Fitting a nanobody to the helical face of a SpoOB domain

The target was the SpoOB alpha-helical domain-containing protein from Bacillales, a relative of the phosphotransferase that helps relay the signal for spore formation. The binder was a nanobody, a single antibody domain of 113 residues that meets its target mainly through three loops, CDR1, CDR2 and CDR3. None of what follows has been tested at the bench; structures and outcomes alike were computed by models. Residues are numbered sequentially along each chain.

Target sequence: METEKLTVGKALKFARHDFLNELQLMLLYMDLEDTPNARRTLLEATERMRHISMLEKLHMPKTEVWLSTFEWNHTVFSKKIKCNIVAGNRVAEDYAVADYLEQLICAIEKVVDPLEEYIVHIDVGATQDEWSIQLTIEGPLSEIPLKSQTVEGFQVSKICKDEQWTFTLSGQ

Starting design: QVQLVESGGGLVQPGRSLRLSCAASGYGFEFLVLAWYRQAPGKQRELVASISPFLRKIYADSVKGRFTISRDNGKNTVYLQMNSLKPEDTAVYYCNVAYSNYWGQGTQVTVSS

The two are predicted to dock like this:
């Protein structure tokens, strides 16, 4: 089945729904008179937006779009993203990285329990010359049949500890 | 346009469990924040639990630790698992799309000796 291309119209629709959902969660906490959690919800939303806005510094537009939007097509996952990106002249195979990330999340999705909570922690790091994207999956998972390897100019490593899987893509 | 149908209510003794289901039809279930509300006789409708598209869950203090909300986007269904039921949980339970006019018809839960 063909992956439907993300249009500007669809992106605006999904982004609007995400924003409304964050506001709705804050309102629900306010209705419960749970001010600490209402405040936490707001602060978490602002931190997420700040980190997402830093992704353009990667200069990897296909990968940036994937990192910002993948949960729209993979709804069993929620996303927590952190970025520490220094401006620089990194050379990366953007399409290959984005394609690998999609294949990876699809492989993970095949082994999730859809009634459980899954959080994908994404750590994006870049120095002047190097970049890395690390996905850590919070939630009960079976073994995923992916191996550490070099893929089109970047390295992929896989670590499983105490049933928590971490996948790291990196390159120069 | 979303239609919501609750089921799973009934009469149970204190300490027992029930599982409520809310089947949704219409477009966009996967984008919705879904909530369970309840209304006891003579009282205002109150929030019980909610679940976001990214599985963030909110519970009223009166049900924390006893109730669990979940969703199955493949079946367009949201669930409320109610354990250790008390007489004060007696109410009509409603499924709702948060902050919208989309409500189910309600399902009665009665907890009585």
């Amino acid at each position: 089945m063909e992956t439907e291309k993300l249009t500007v119209g669809k992106a605006l629709k999904f982004a609007r729904h995400d924003f409304l959902n964050e506001l709705q969660l804050m309102l629900l906490y306010m209705d419960l008179e749970d001010t600490p959690n209402a405040r936490r919800t707001l602060l978490e939303a602002t931190e997420r937006m700040r980190h997402i806005s830093m992704l353009e510094k990667l200069h990897m537009p296909k990968t940036e779009v994937w990192l910002s939007t993948f949960e729209w097509n993979h709804t069993v996952f929620s996303k927590k993203i952190k970025c520490n990106i220094v401006a620089g002249n990194r050379v990366a195979e953007d399409y290959a990285v984005a394609d690998y990330l999609e294949q990876l999340i699809c492989a993970i999705e095949k082994v999730v329990d859809p009634l459980e909570e899954y959080i994908v922690h994404i750590d994006v790091g870049a120095t002047q010359d190097e970049w890395s994207i690390q996905l850590t999956i919070e939630g009960p998972l079976s073994e995923i049949p992916l191996k550490s390897q070099t893929v089109e100019g970047f390295q992929v490593s896989k670590i499983c500890k105490d049933e928590q899987w971490t996948f790291t893509l990196s390159g120069q | 346009q979303v239609q919501l149908v609750e089921s799973g209510g009934g009469l149970v003794q204190p300490g027992r469990s029930l599982r409520l289901s809310c089947a949704a039809s219409g477009y966009g279930f996967e984008f919705l924040v879904l909530a369970w509300y309840r209304q006891a006789p003579g009282k205002q409708r109150e929030l019980v639990a909610s679940i976001s598209p990214f599985l963030r869950k909110i519970y009223a203090d009166s049900v924390k630790g006893r109730f669990t909300i979940s969703r199955d986007n493949g079946k367009n269904t949201v669930y409320l698992q109610m354990n250790s039921l008390k007489p004060e949980d007696t109410a009509v339970y409603y499924c709702n799309v948060a902050y919208s006019n989309y409500w189910g018809q309600g399902t009665q839960v009665t907890v009585s000796s």

In its modelled pose, the starting design lay mostly against the target's helices. In CDR1, F31 rested on the target's F14 and H17, and its backbone hydrogen-bonded to N21, while V33 also sat against N21. CDR2 reached furthest: S52 and I58 met the target's L25, F54 lay against D18, E71 and S78, R56 formed salt bridges with E22 and E44, and K57 formed one with E117. In CDR3, the backbone of A98 hydrogen-bonded to the target's Q24, and Y99 settled among Q24, L27, L28 and D31, with its side chain hydrogen-bonding to D31 and to the backbone of L27 and L28. The framework residue L47 covered L28 and L32. This design was the first current lead, against which variants were compared.

The first variant carried two mutations, Y to G at position 27 and A to Y at position 98. Y27, in CDR1, had made only slight contact with the target's K13, whereas A98 held Q24 through its backbone. Should the binder carry this pair, its affinity for the target was predicted to fall far below that of the current lead, which was kept. The model gave no reliable pose, so the contacts cannot explain the loss. One possibility is that the large tyrosine crowded a spot that had held only a small alanine, but the two mutations were not separated.

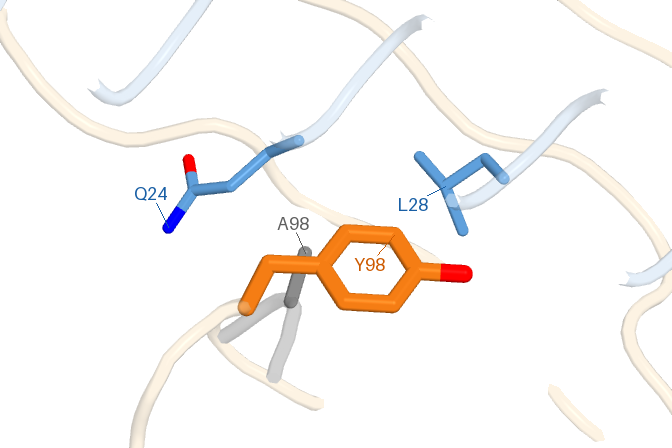
Close-up of the A98Y mutation laid onto the earlier design's pose, with the old side chain in gray, the new one in orange and the target's Q24 and L28 in blue. The close-ups each come from a single predicted structure, whose polar contacts are dashed; the text follows the consensus of the predictions, so the two can differ.

The next variant changed F to V at position 31. The phenylalanine had covered the target's F14 and H17, and its backbone had bonded to N21. The predicted affinity conferred by F31V trailed that of the current lead, which stayed in place. No dependable pose came with this result, but valine is smaller and has no aromatic ring, so it probably covered F14 and H17 less well.

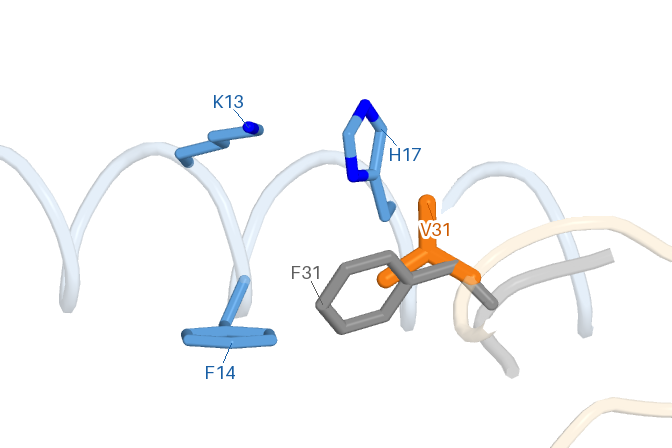
Close-up of the F31V mutation with the target's K13, F14 and H17.

Another variant paired F to L at position 31 with K to E at position 57. F31 had the contacts just described, and K57, in CDR2, had lain against the target's E117 in a salt bridge. With both mutations in place, the target was predicted to be engaged worse than by the current lead, and neither was carried forward. The pose was again too uncertain to read. Glutamate would have set a negative charge near the negative E117, a likely handicap, but the share owed to leucine is unknown.

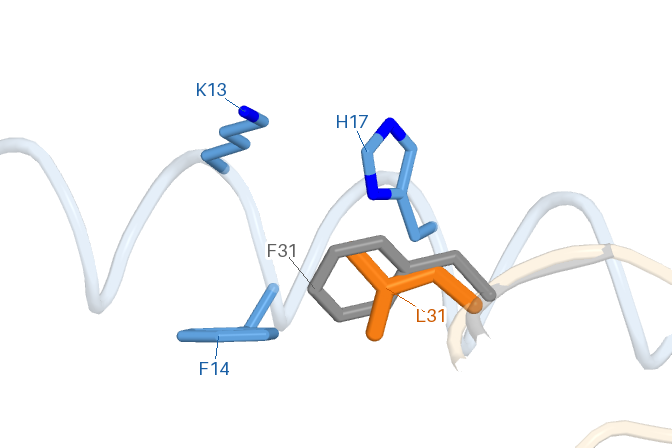
Close-up of the F31L mutation with the target's K13, F14 and H17.

Position 30, also in CDR1, then went from E to R. The glutamate had only grazed the target's T75. The sequence containing E30R was predicted to bind the target more tightly, and it became the current lead. The arginine side chain now hydrogen-bonded to the backbone of W72, giving the position a polar contact that the glutamate had not made. That bond is the likeliest reason for the gain.

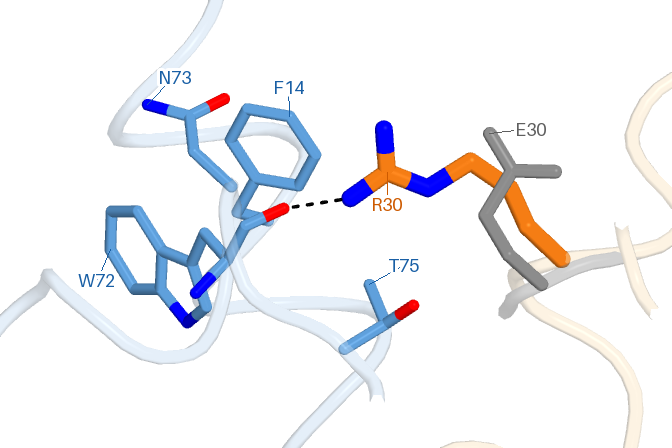
Close-up of the E30R mutation with the target's F14, W72, N73 and T75.

The same position was then changed from R to F, replacing the side chain that bonded to the backbone of the target's W72. With R30F introduced into the binder, binding to the target was predicted to weaken, so the arginine was retained. The phenylalanine rested on T75 but, having no polar group, could not replace the hydrogen bond. Contact with T75 was apparently not enough to make up for it.

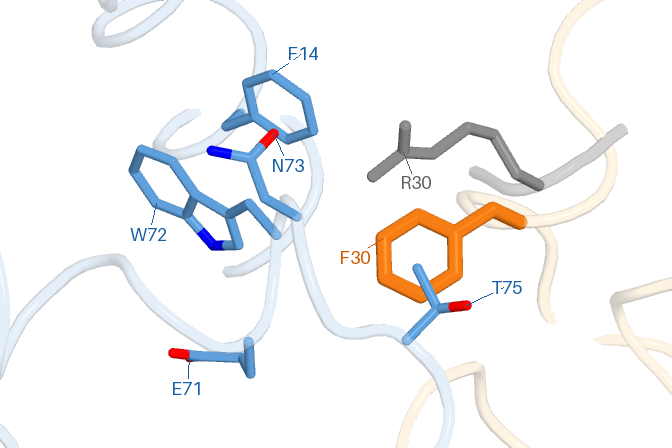
Close-up of the R30F mutation with the target's F14, E71, W72, N73 and T75.

F31V was also tried in this new background, where F31 touched the target's K13 as well as F14 and H17 and kept its backbone bond to N21. Should the binder carry F31V alongside R30, its affinity for the target was predicted to fall, and the current lead did not change. This time the pose could be read. Valine touched only H17, the backbone bond to N21 was gone, and so was R30's bond to W72. The smaller side chain seems to have left K13 and F14 uncovered.

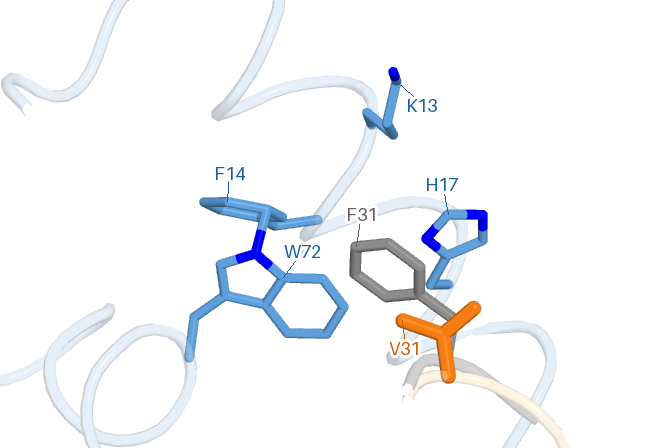
Close-up of the F31V mutation in the R30 background, with the target's K13, F14, H17 and W72.

In CDR2, S was replaced by K at position 52, where the small serine had sat against the target's L25. The predicted affinity conferred by S52K trailed that of the current lead by a wide margin, and the serine was kept. No trustworthy pose was available. A plausible reason is that a long, charged side chain suited a place beside a leucine poorly.

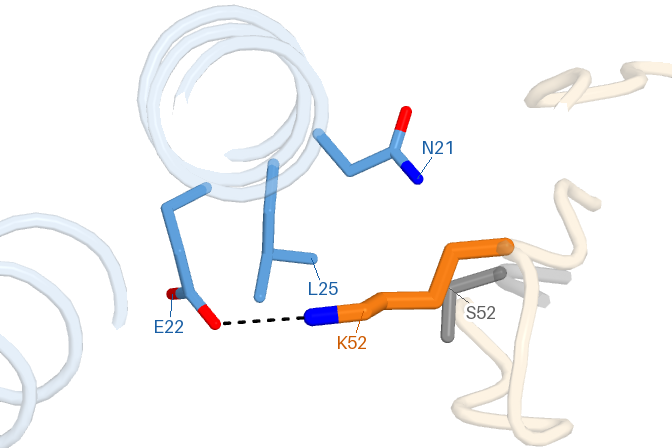
Close-up of the S52K mutation with the target's N21, E22 and L25.

A further variant combined L to M at position 34 with L to N at position 55. L34, in CDR1, had no lasting contact with the target, and L55, in CDR2, only skimmed V76, P114, E116 and E117. With L34M and L55N in place, the target was predicted to be engaged better than by the current lead, and the pair was carried forward. The contacts do not explain why: both positions touched the target much as before, and Y27 even lost a hydrogen bond to K13. Polar asparagine may suit the surroundings of E116 and E117 better than leucine, but the mutations were never tested apart.

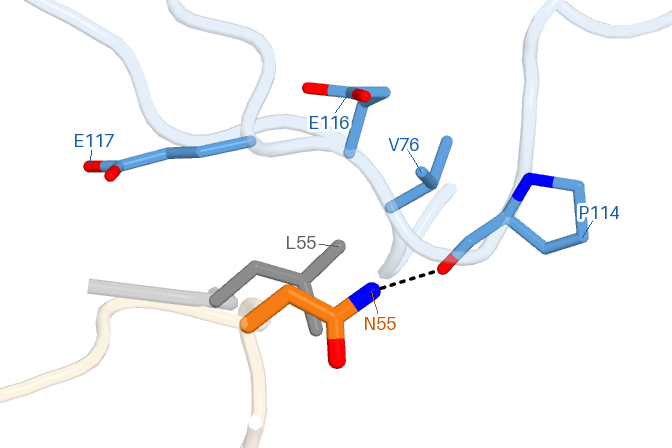
Close-up of the L55N mutation with the target's V76, P114, E116 and E117.

Two CDR1 positions were then changed together, Y to F at position 27 and V to T at position 33. Y27 now had no steady contact with the target, while V33 lay against N21 and Q24. The sequence containing both mutations was predicted to bind the target far more loosely, so neither was adopted. Without a reliable pose, the cause stays open. Threonine is more polar than valine and may have fitted less well at position 33, but this variant alone cannot show that.

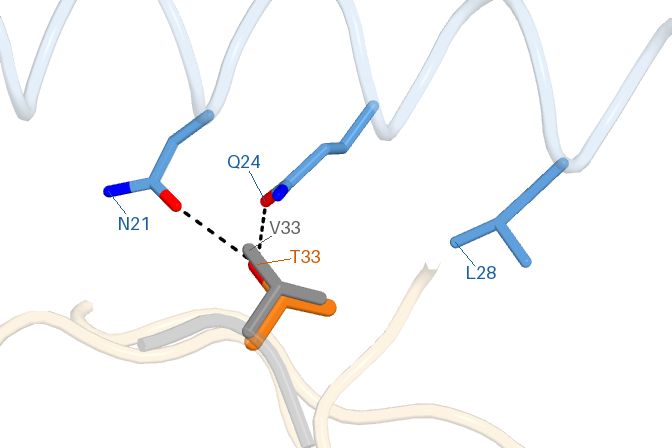
Close-up of the V33T mutation with the target's N21, Q24 and L28.

Position 56, in CDR2, was switched from R to E, reversing its charge. The arginine had formed a salt bridge with the target's E22 and covered L25. With R56E introduced into the binder, binding to the target was predicted to weaken, and the arginine stayed. The glutamate did find partners, with a salt bridge to R40, a hydrogen bond to Y29 and contact with L25. It gave up the attraction to E22, however, and the binder's F54 lost its contact with E71. The new bonds evidently did not compensate in the model.

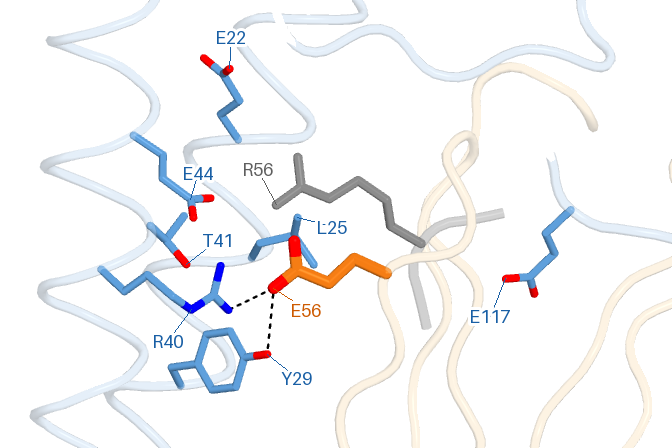
Close-up of the R56E mutation with the target's E22, L25, Y29, R40, T41, E44 and E117.

Y27 was then changed to Q on its own, at a position with no steady contact with the target. Should the binder carry Y27Q, its affinity for the target was predicted to hold about steady, and the current lead was left unchanged. Glutamine made no lasting contact either, which fits the lack of effect.

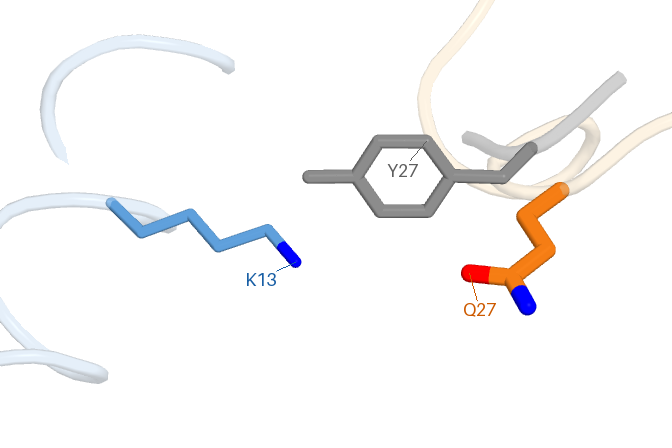
Close-up of the Y27Q mutation with the target's K13.

At position 98, in CDR3, A was replaced by M, leaving the rest of the current lead intact. The alanine had held the target's Q24 through its backbone. The predicted affinity conferred by A98M trailed far behind that of the current lead, and the alanine remained. The pose was not dependable, but a side chain much larger than alanine may have disturbed the close approach of the backbone here.

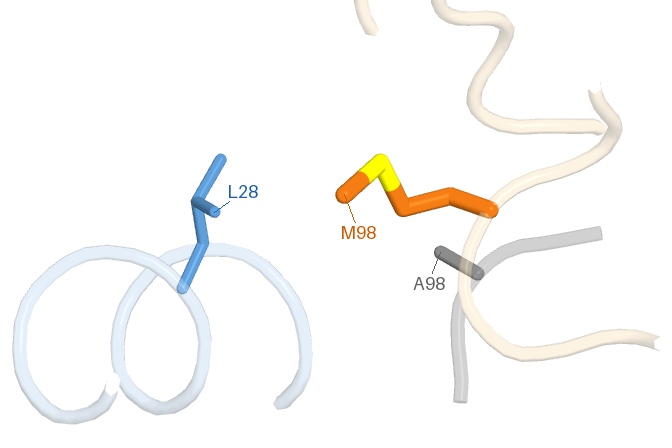
Close-up of the A98M mutation with the target's L28.

Next to it, Y was changed to S at position 99. The tyrosine had lain against the target's Q24, L27, L28 and D31, and its side chain had hydrogen-bonded to D31 and to the backbone of L27 and L28. With Y99S in place, the target was predicted to be engaged far worse than by the current lead, and the mutation was dropped. Serine kept only a faint touch on Q24 and L27. A98 gained contact with L28, but F31 lost its backbone bond to N21 and S52 its contact with L25. Serine was probably too small to replace the tyrosine's broad contact.

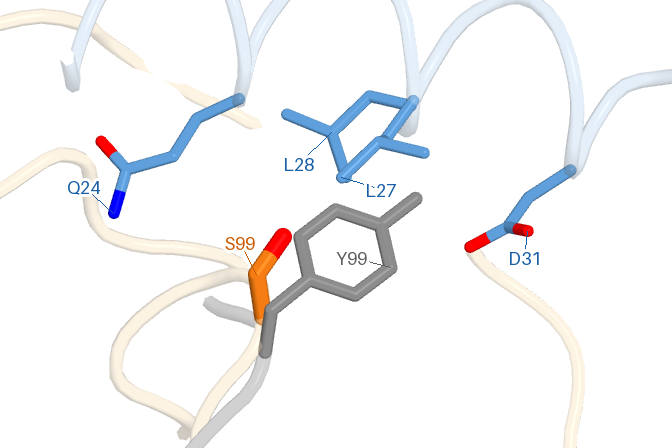
Close-up of the Y99S mutation with the target's Q24, L27, L28 and D31.

Position 31 was also changed from F to S, removing the ring that covered the target's K13, F14 and H17. The sequence containing F31S was predicted to bind the target more loosely, and the phenylalanine was kept. Serine still touched H17, and the backbone bond to N21 survived, but contact with K13 and F14 was lost, as was R30's bond to W72. An intact backbone bond was therefore not enough, which suggests that the ring itself mattered.

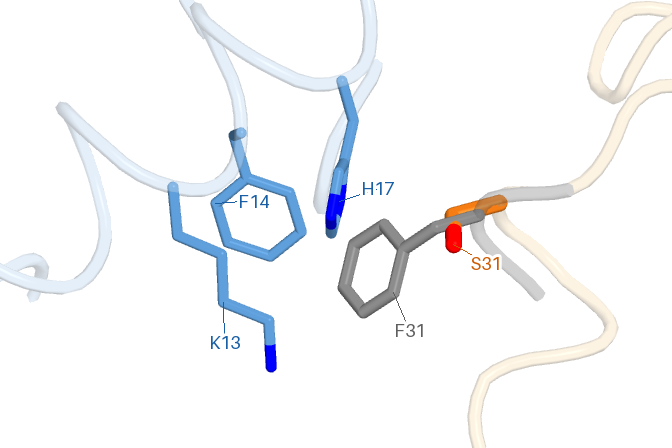
Close-up of the F31S mutation with the target's K13, F14 and H17.

In CDR2, F was changed to H at position 54, where the phenylalanine had rested on the target's D18, E71 and T75. With F54H introduced into the binder, binding to the target was predicted to improve, and this variant became the current lead. Histidine lay against E71, T75, F77 and S78, and its side chain hydrogen-bonded to the backbone of T75 and F77. N55 also gained a hydrogen bond to the backbone of E116. Histidine is aromatic like phenylalanine but can also form hydrogen bonds, which probably accounts for the gain.

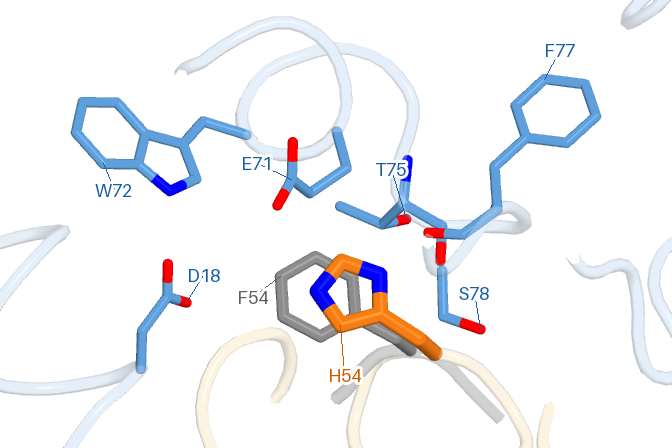
Close-up of the F54H mutation with the target's D18, E71, W72, T75, F77 and S78.

That last variant was the best overall, predicted to bind far better than the starting design. It carried E30R, L34M, F54H and L55N.

Final design: QVQLVESGGGLVQPGRSLRLSCAASGYGFRFLVMAWYRQAPGKQRELVASISPHNRKIYADSVKGRFTISRDNGKNTVYLQMNSLKPEDTAVYYCNVAYSNYWGQGTQVTVSS

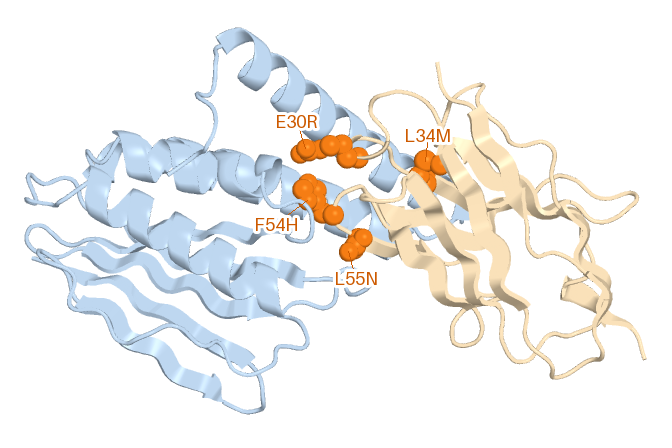
The whole final complex, with the target in pale blue, the binder in pale orange and the side chains that differ from the start as orange spheres.

Taken together, the predictions favor a binder that covers the target's helices with a few well-placed aromatic side chains and reaches its loops with polar ones. Position 99 favored tyrosine, which combines a ring with hydrogen bonding against L27, L28 and D31. Position 31 favored phenylalanine over K13, F14 and H17; valine and serine both fell short, while leucine was tried only alongside K57E. At the edge of the site, the predictions favored side chains that hydrogen-bond to the target's backbone: arginine at position 30, to W72, and histidine at position 54, to T75 and F77. Asparagine at position 55 came to do the same with P114 and E116, although its benefit was never separated from that of L34M.

The predictions also favored keeping position 98 small and position 52 free of a long, charged side chain. At position 56 they favored arginine over glutamate, even though the target's R40 and R48 lie near it as well as its acidic residues. Lysine at position 57 and valine at position 33 look worth keeping, but more tentatively, since each was changed only together with another residue. Position 27 mattered little when changed to glutamine alone, which makes it a freer place to vary.